# A two-helix minibinder against a Lentibacillus beta-lactamase

Target, a class A beta-lactamase catalytic domain-containing protein from Lentibacillus: MSIKQLEADVRSIISGFHSPVGITIKNETETLNINANSRMPAASVIKIPIIMEAFRQAENGGLDLSETLSVPADTIVGGSGVLQALSEDVSMTVLDVLTLMIIVSDNTASNLALKWVGIDHVNRLCRELQCHHTEIQRYFMDMKAAEEGLENTTTAGDMVNFLEEIASPWLLSRNSAKRILHIMTRQQLSSKLPAYHTNDDIIMANKTGELADAEHDVGIFQFQERTVFAAVLMDRVSDHVAARQAIARIGKMIMDRNY

Starting binder, 81 residues: SEVAELRAKLEAVEDKYQDLYRAERKKIVDAAEAAADDDDDDDNDELVERYIQLGAAVREEFSKIKVVVNAKYRILDILEQ

Predicted structure:
């Protein structure tokens, strides 16, 4: 089935939303774009290029994934994640921090990762991958920076470009890309694109994003012989339940149809 | 198998293109870091743009190579039936 035949159904799903919606759905031959270059607050989907840069620095000897650390108490922030709820003595590897950043969207882990790799290096990786609408300007939970107008931004089109690199790398090594994909398949936040996932023959790898007024999910759907990439970004959301249900219905359509 | 040997050859060609990109990027980054004493952001942006353009060209060649190899896989699969 053609991805372009999907467009009418996707537009019907999102038709009740007056807020900005950006969508890119892509397979090997076709791309569906709806506002694919509309910049939005990235929320946690920007953690994808962060883990990509971390693995690139690990390839070059600049980051030791096996190194153990205790999480410094002064780095703990709120919001998504689990580290804020654990004891102060928790020891983990650099790889464990990167894993928590992705599978539970841990903001403390994300700020640690971002401090290790550097905002400028992540932004350069984004440009190298032709993700020109993606930029990191602040740490997670930095409300002072947000109040000053600094925001992390991306687009649906750029998010699919990052996902394509993970599935078919040219910049990262094949080993690094496989490890990132494996981490993403262990995602614990599965209530949007993967919400209707029951077919074990489909491998789902996703990364969510949430803000007070945003709902995002981006993912890789691996079928037996084919791969579909999807990014759904919803900005200025007032009804989060309806927004999550719309994303879940789009995920269901992708899984139910042979693209 | 013949499919496994073709896959290994594909990966070797992909590795060569990736190594080319990494080598050129390293030269450009090292040159930019050596010039950082002047702290001229315009020169660094120009150097970064050069390897971004190189990366786009390498990505395009990867895409061309993968199309050709996937066609060969399909042909070999048909012949082995």
């Amino acid at each position: 089935m053609s991805i372009k035949q999907l467009e009418a159904d996707v537009r019907s799903i999102i038709s009740g939303f007056h807020s900005p919606v950006g969508i890119t759905i892509k397979n090997e031959t076709e791309t569906l774009n709806i506002n694919a270059n509309s910049r939005m607050p990235a929320a946690s989907v920007i953690k994808i290029p962060i883990i990509m840069e971390a693995f690139r620095q690990a390839e070059n000897g600049g980051l030791d994934l096996s190194e153990t650390l205790s999480v410094p108490a002064d780095t703990i922030v709120g919001g998504s994640g689990v580290l804020q709820a654990l004891s102060e003595d928790v020891s983990m590897t650099v790889l464990d921090v990167l894993t928590l950043m992705i599978i539970v969207s841990d903001n403390t882990a994300s700020n640690l990762a971002l401090k290790w790799v550097g905002i400028d290096h992540v932004n350069r990786l984004c440009r190298e991958l032709q993700c020109h609408h993606t930029e990191i300007q602040r740490y997670f939970m930095d409300m002072k920076a947000a109040e000053e107008g600094l925001e992390n931004t991306t687009t649906a089109g750029d998010m699919v470009n990052f996902l394509e690199e993970i599935a078919s790398p040219w910049l990262l090594s094949r080993n690094s890309a496989k490890r990132i994909l494996h981490i993403m398949t262990r995602q614990q936040l599965s209530s949007k694109l993967p919400a209707y996932h029951t077919n074990d023959d489909i491998i789902m790898a996703n990364k969510t994003g949430e803000l007070a007024d945003a709902e995002h999910d981006v993912g890789i759907f691996q079928f037996q012989e084919r791969t579909v990439f999807a990014a759904v970004l919803m900005d200025r959301v007032s009804d989060h339940v309806a927004a999550r249900q719309a994303i879940a219905r789009i995920g269901k359509m992708i899984m139910d149809r042979n693209y | 198998s013949e499919v496994a040997e073709l896959r290994a050859k594909l990966e070797a060609v992909e590795d060569k293109y990736q190594d080319l990109y990494r080598a050129e990027r390293k030269k450009i980054v090292d040159a930019a870091e050596a010039a950082a004493d002047d702290d001229d952001d315009d020169d660094n942006d120009e150097l970064v743009e050069r390897y971004i353009q190189l990366g786009a060209a390498v990505r395009e060649e990867f895409s061309k190579i993968k199309v050709v190899v996937n066609a060969k896989y399909r042909i070999l699969d048909i012949l082995e039936q």

The site centers on the target loop from S168 to S173, which presents the hydrophobic side chains of W170 and L171. Around it lie the target's acidic E59, E128 and E164 and basic R127 and R174. The binder lays helices 1 and 2 across this surface.

All structures and outcomes here are predictions rather than measurements, and real binding may differ. Each variant is built on the running best and compared with it.

## Around the W170 loop

With Y21F, in binder helix 1, computed binding goes down sharply. Y21 rests against the target's W170 and L171 and hydrogen bonds to E128. Phenylalanine keeps the ring but lacks the hydroxyl, and the variant cannot be placed reliably, suggesting that the polar tip helps anchor the helix.

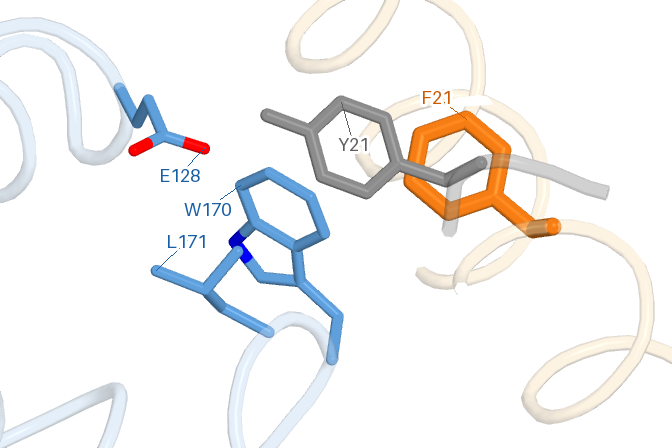
Y21F laid onto the earlier pose near E128, W170 and L171, with the old side chain gray, the new one orange and target residues blue. Dashes in these pictures mark polar contacts in a single prediction; the text goes by what most predictions agree on, which may be fewer bonds.

F62Y, in helix 2, also sends computed binding far down. F62 lies against the target's W170, whereas the tyrosine variant has no dependable pose. The added hydroxyl may lack room or a polar partner in this hydrophobic contact.

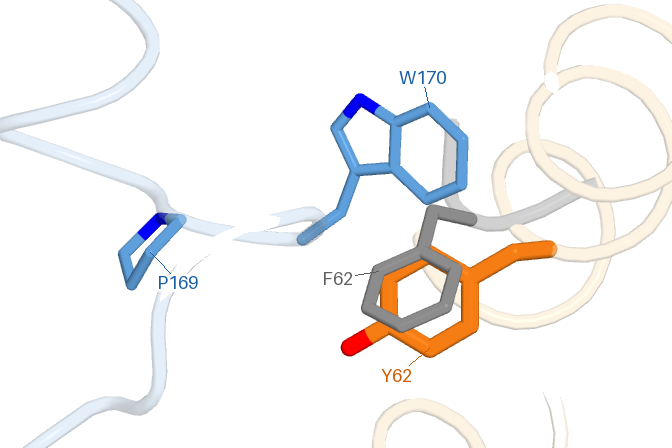
F62Y beside the target's P169 and W170.

Computed binding goes down with R22Q. From helix 1, R22 forms a salt bridge with the target's E59. Glutamine is shorter and neutral, so it cannot supply that charge pairing, which may be why the binder's placement becomes uncertain.

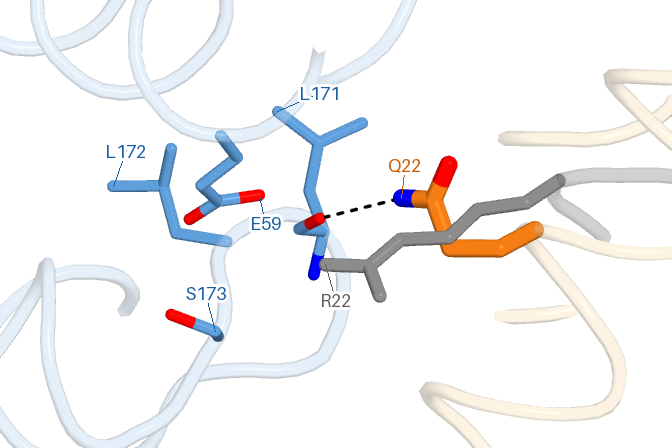
R22Q with the target's E59, L171, L172 and S173.

The helix 1 pair D15Y/R22N takes computed binding down as well. It removes the charges that link the binder's D15 to the target's R174 and the binder's R22 to E59, and no reliable pose emerges. The result agrees with R22Q, but the share due to each mutation is unknown.

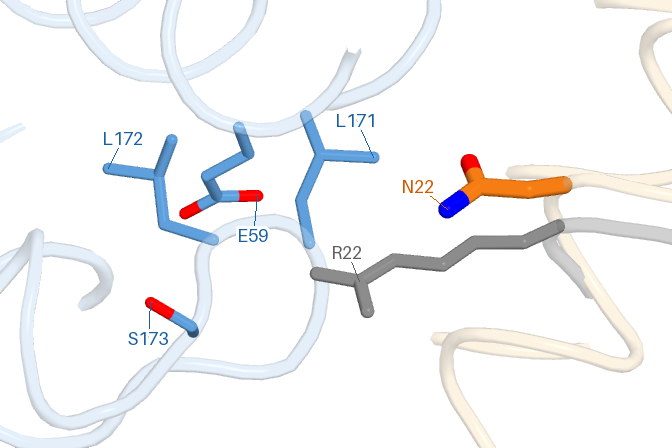
R22N with the target's E59, L171, L172 and S173.

For Y21F/K66E, computed binding goes down steeply. Besides deleting the Y21 hydroxyl, this reverses the charge of K66, a helix 2 residue that hydrogen bonds to the target's S168. The pose is again unresolved. Since Y21F alone causes a large drop, little can be learned about K66E.

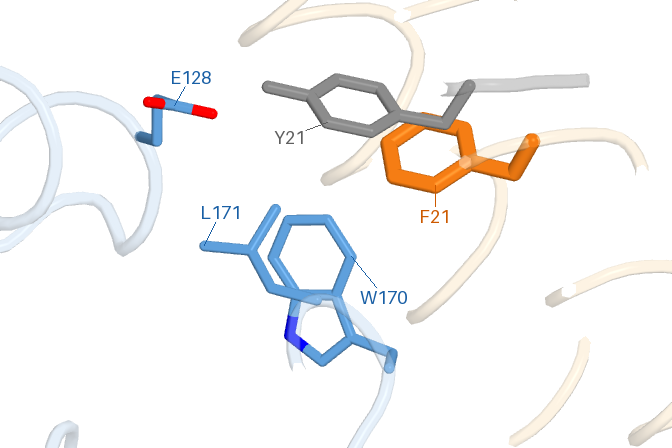
Y21F with the target's E128, W170 and L171.

F62M moves computed binding up and becomes the running best. Methionine contacts the target's W170 just as phenylalanine does. Taken with F62Y, this suggests that the position suits a nonpolar side chain, and that a flexible one may fit the tryptophan more closely than a rigid ring.

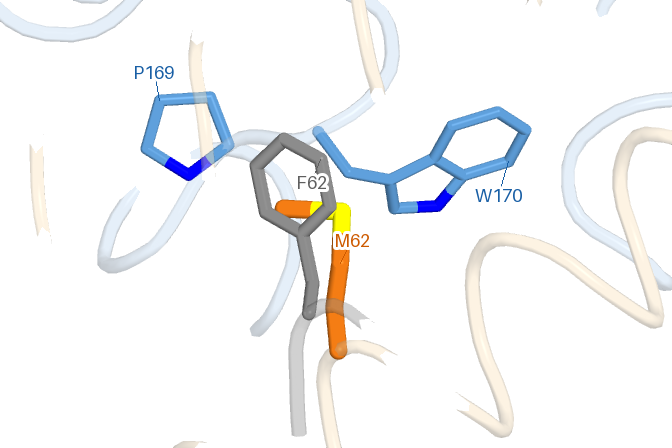
F62M beside the target's P169 and W170.

## The binder's acidic side chains

Computed binding goes far down with D15S/E49D. In the running best, D15 pairs with the target's R174, and E49, in helix 2, pairs with R127. Serine gives up the charge, while aspartate keeps it but shortens its reach. Either change could explain why the variant lacks a settled pose.

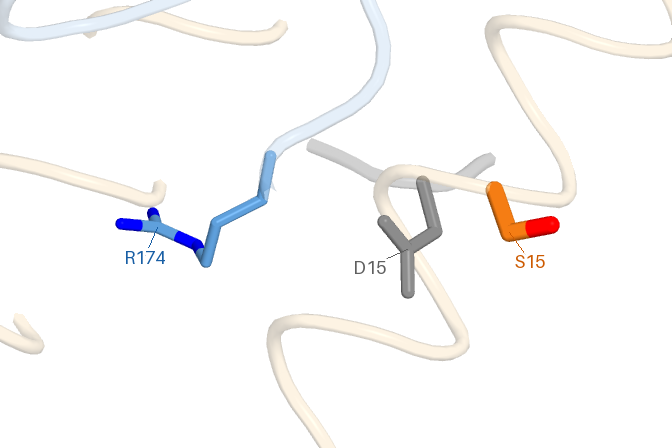
D15S beside the target's R174.

E33D, in helix 1, brings computed binding down by a wide margin. E33 has no lasting contact with the target, yet shortening it by one carbon leaves the binder's position uncertain. The contacts do not explain this result.

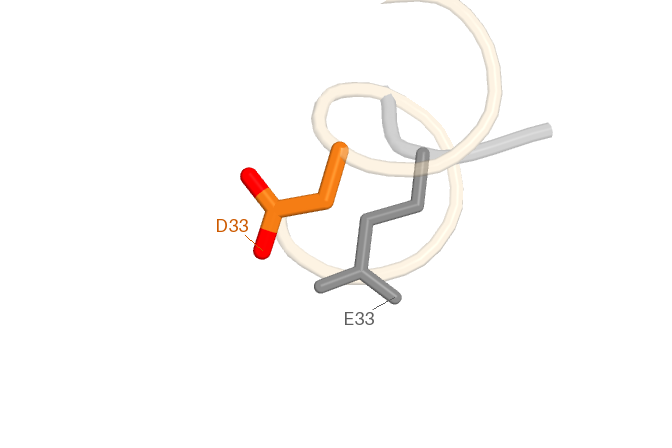
E33D laid onto the earlier pose, with no target residue close enough to be drawn.

## From the S168 loop to E164 and E128

Under K66R, computed binding goes up, and the mutation joins F62M in the running best. The lysine hydrogen bonds to the target's S168. Arginine lies against S168 and bonds to the backbone of both S168 and P169, probably because its broad guanidinium group can serve neighboring carbonyls at once. Elsewhere, the binder's V48 gains contact with the target's R124.

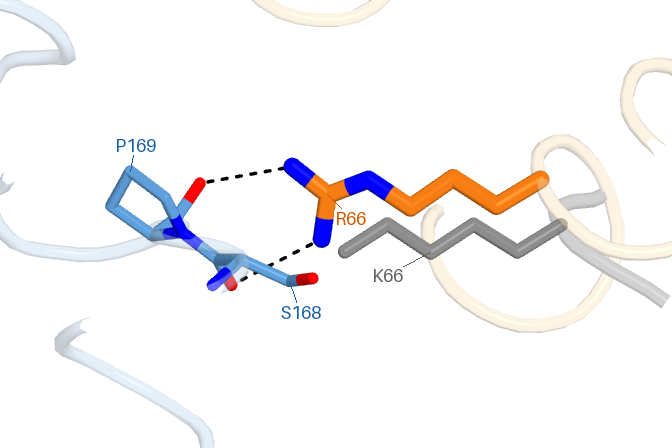
K66R beside the target's S168 and P169.

R59H, in helix 2, sends computed binding down. The binder's R59 forms a salt bridge with the target's E164, hydrogen bonds to N161 and leans on W170. Histidine still touches W170 and hydrogen bonds to it, but loses N161 and E164, presumably because it is shorter and mostly uncharged. The V48 contact also disappears, and the binder's R25 ends up near the target's similarly charged R124.

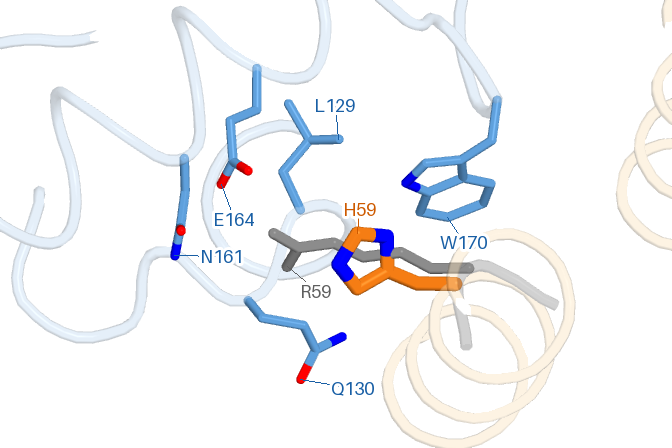
R59H among the target's Q130, N161, E164 and W170.

With Y21K/V48L, computed binding goes down heavily. Lysine replaces the ring that covers the target's W170 and L171 and bonds to E128, while leucine enlarges the helix 2 contact with R124. No trustworthy pose results. Losing the tyrosine is a plausible cause, given Y21F, although V48L may contribute.

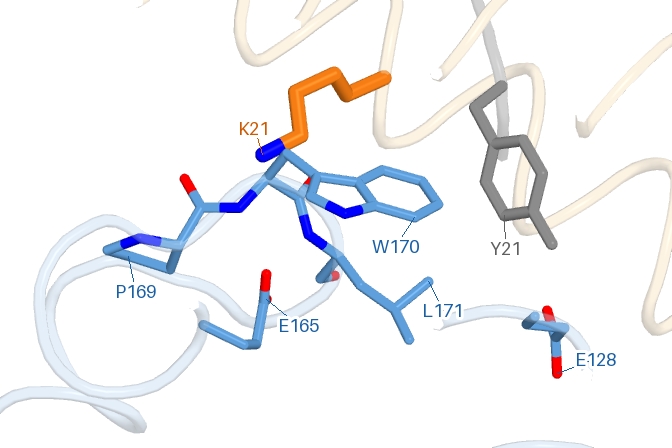
Y21K laid onto the earlier pose near the target's E128, W170 and L171.

Computed binding goes a long way down for R22N/R59L. In the running best, R22 reaches the target's E59 and the backbone of L171, and R59 reaches N161, E164 and W170. Neither replacement can form a salt bridge, and the model cannot settle on a placement. This fits the earlier losses at both positions without separating them.

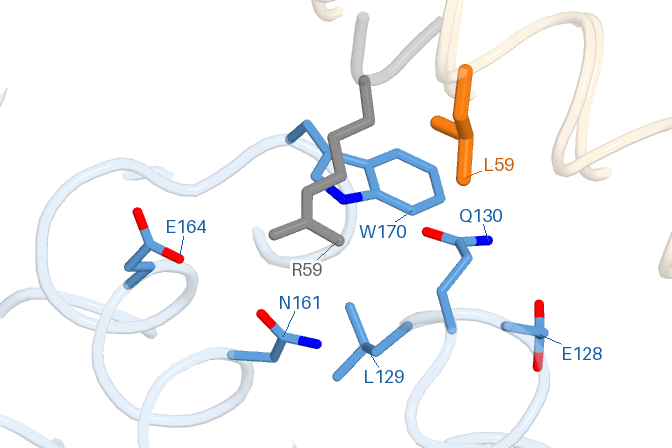
R59L laid onto the earlier pose near the target's N161, E164 and W170.

## Along helix 1 and beside W170

R25I/E33D takes computed binding up, and both mutations are carried forward. R25 forms a salt bridge with the target's E128 but also sits near the positive R56. Isoleucine keeps nonpolar contact with E128 and sheds both charge interactions. The pose shifts, and D33 forms salt bridges with the target's R124 and R127, where E33 had no regular partner.

In the shifted pose, the binder's Y21 bonds to the backbone of E128 instead of its side chain, Q18 trades the backbone of L171 for that of P169, and R22 settles against L171. The binder's E11 loses its salt bridge to R174. Because E33D alone lowers computed binding in an earlier design, its new contacts probably depend on the shift. R25I is never tested alone, so the gain belongs to the pair.

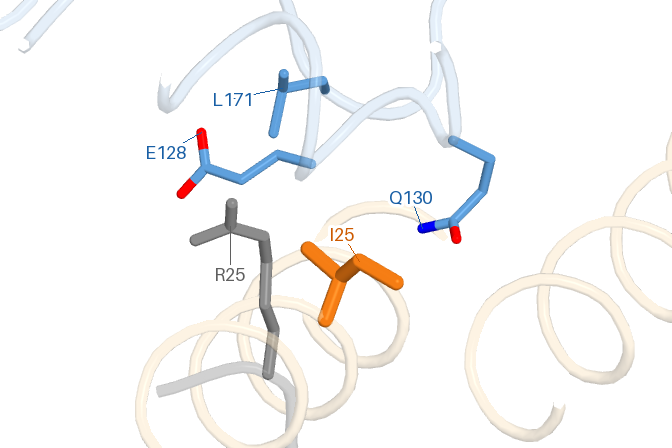
R25I near the target's E128, Q130 and L171, with the old binder laid onto the new pose.

Computed binding goes up with Q18R/V69I, which becomes the running best. In helix 1, R18 keeps the glutamine's contact with the target's W170 and its hydrogen bonds to the backbone of P169 and L172, though it puts a positive charge near R174. I69 just grazes W170, which V69 does not consistently reach. The binder's Y21 also gains a hydrogen bond to Q130, and R22 pairs with E59 in this model. The improvement may come from these adjustments as a whole, and neither mutation can be credited alone.

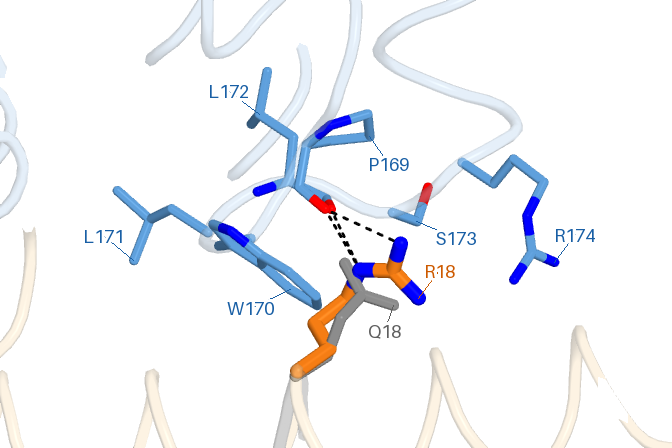
Q18R beside the target's P169, W170, L172 and R174.

After I69Y, computed binding goes down markedly. Tyrosine loses the light touch on the target's W170 and finds no other consistent contact. The bond from Y21 to Q130 and the salt bridge from R22 to E59 vanish too, so the bulky ring may disturb how the helices sit. I69 stays.

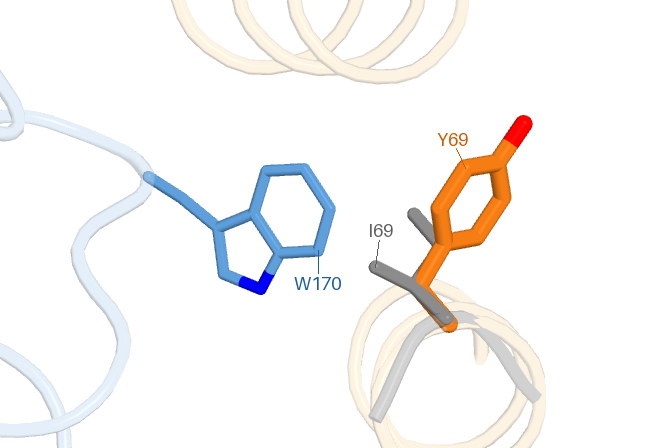
I69Y beside the target's W170.

## The whole interface

The overall best design carries Q18R/R25I/E33D/F62M/K66R/V69I. Its computed binding is far above that of the start, and its interface is predicted with confidence.

Final binder: SEVAELRAKLEAVEDKYRDLYRAEIKKIVDAADAAADDDDDDDNDELVERYIQLGAAVREEMSKIRVVINAKYRILDILEQ

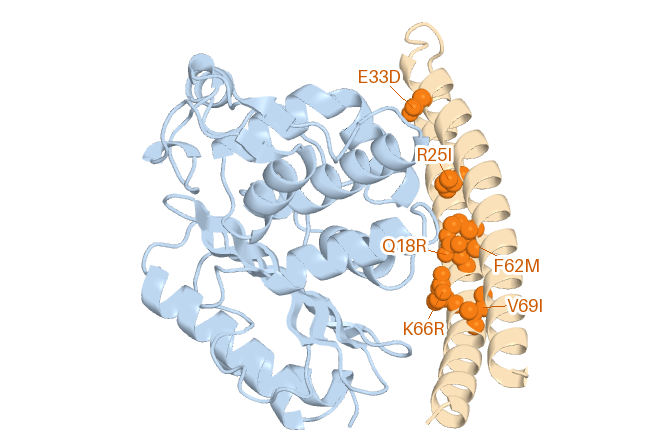
The final complex, with the target pale blue, the binder pale orange and side chains that differ from the start as orange spheres.

The predictions favor a binder that surrounds the target's W170, here with Y17, R18, Y21, M62, I65 and R66. Position 21 does best as tyrosine, whose ring covers W170 and L171 while its hydroxyl can reach E128 and Q130. Position 62 favors flexible, nonpolar methionine, and position 66 favors arginine for bonding to the loop backbone.

Around this center, the models favor complementary charges. Arginines at binder positions 22 and 59 meet the target's E59 and E164, and the binder's E14 and D15 face R174. In the shifted pose, the binder's D30 meets R124 and D33 meets both R124 and R127, while I25 and V29 rest against E128. The support for I25 with D33, and for R18 with I69, applies to each pair together.

The predictions argue against removing the hydroxyl at binder position 21, placing tyrosine at 62 or 69, replacing the arginine at 22 or 59 with a shorter neutral residue, and introducing E33D on its own.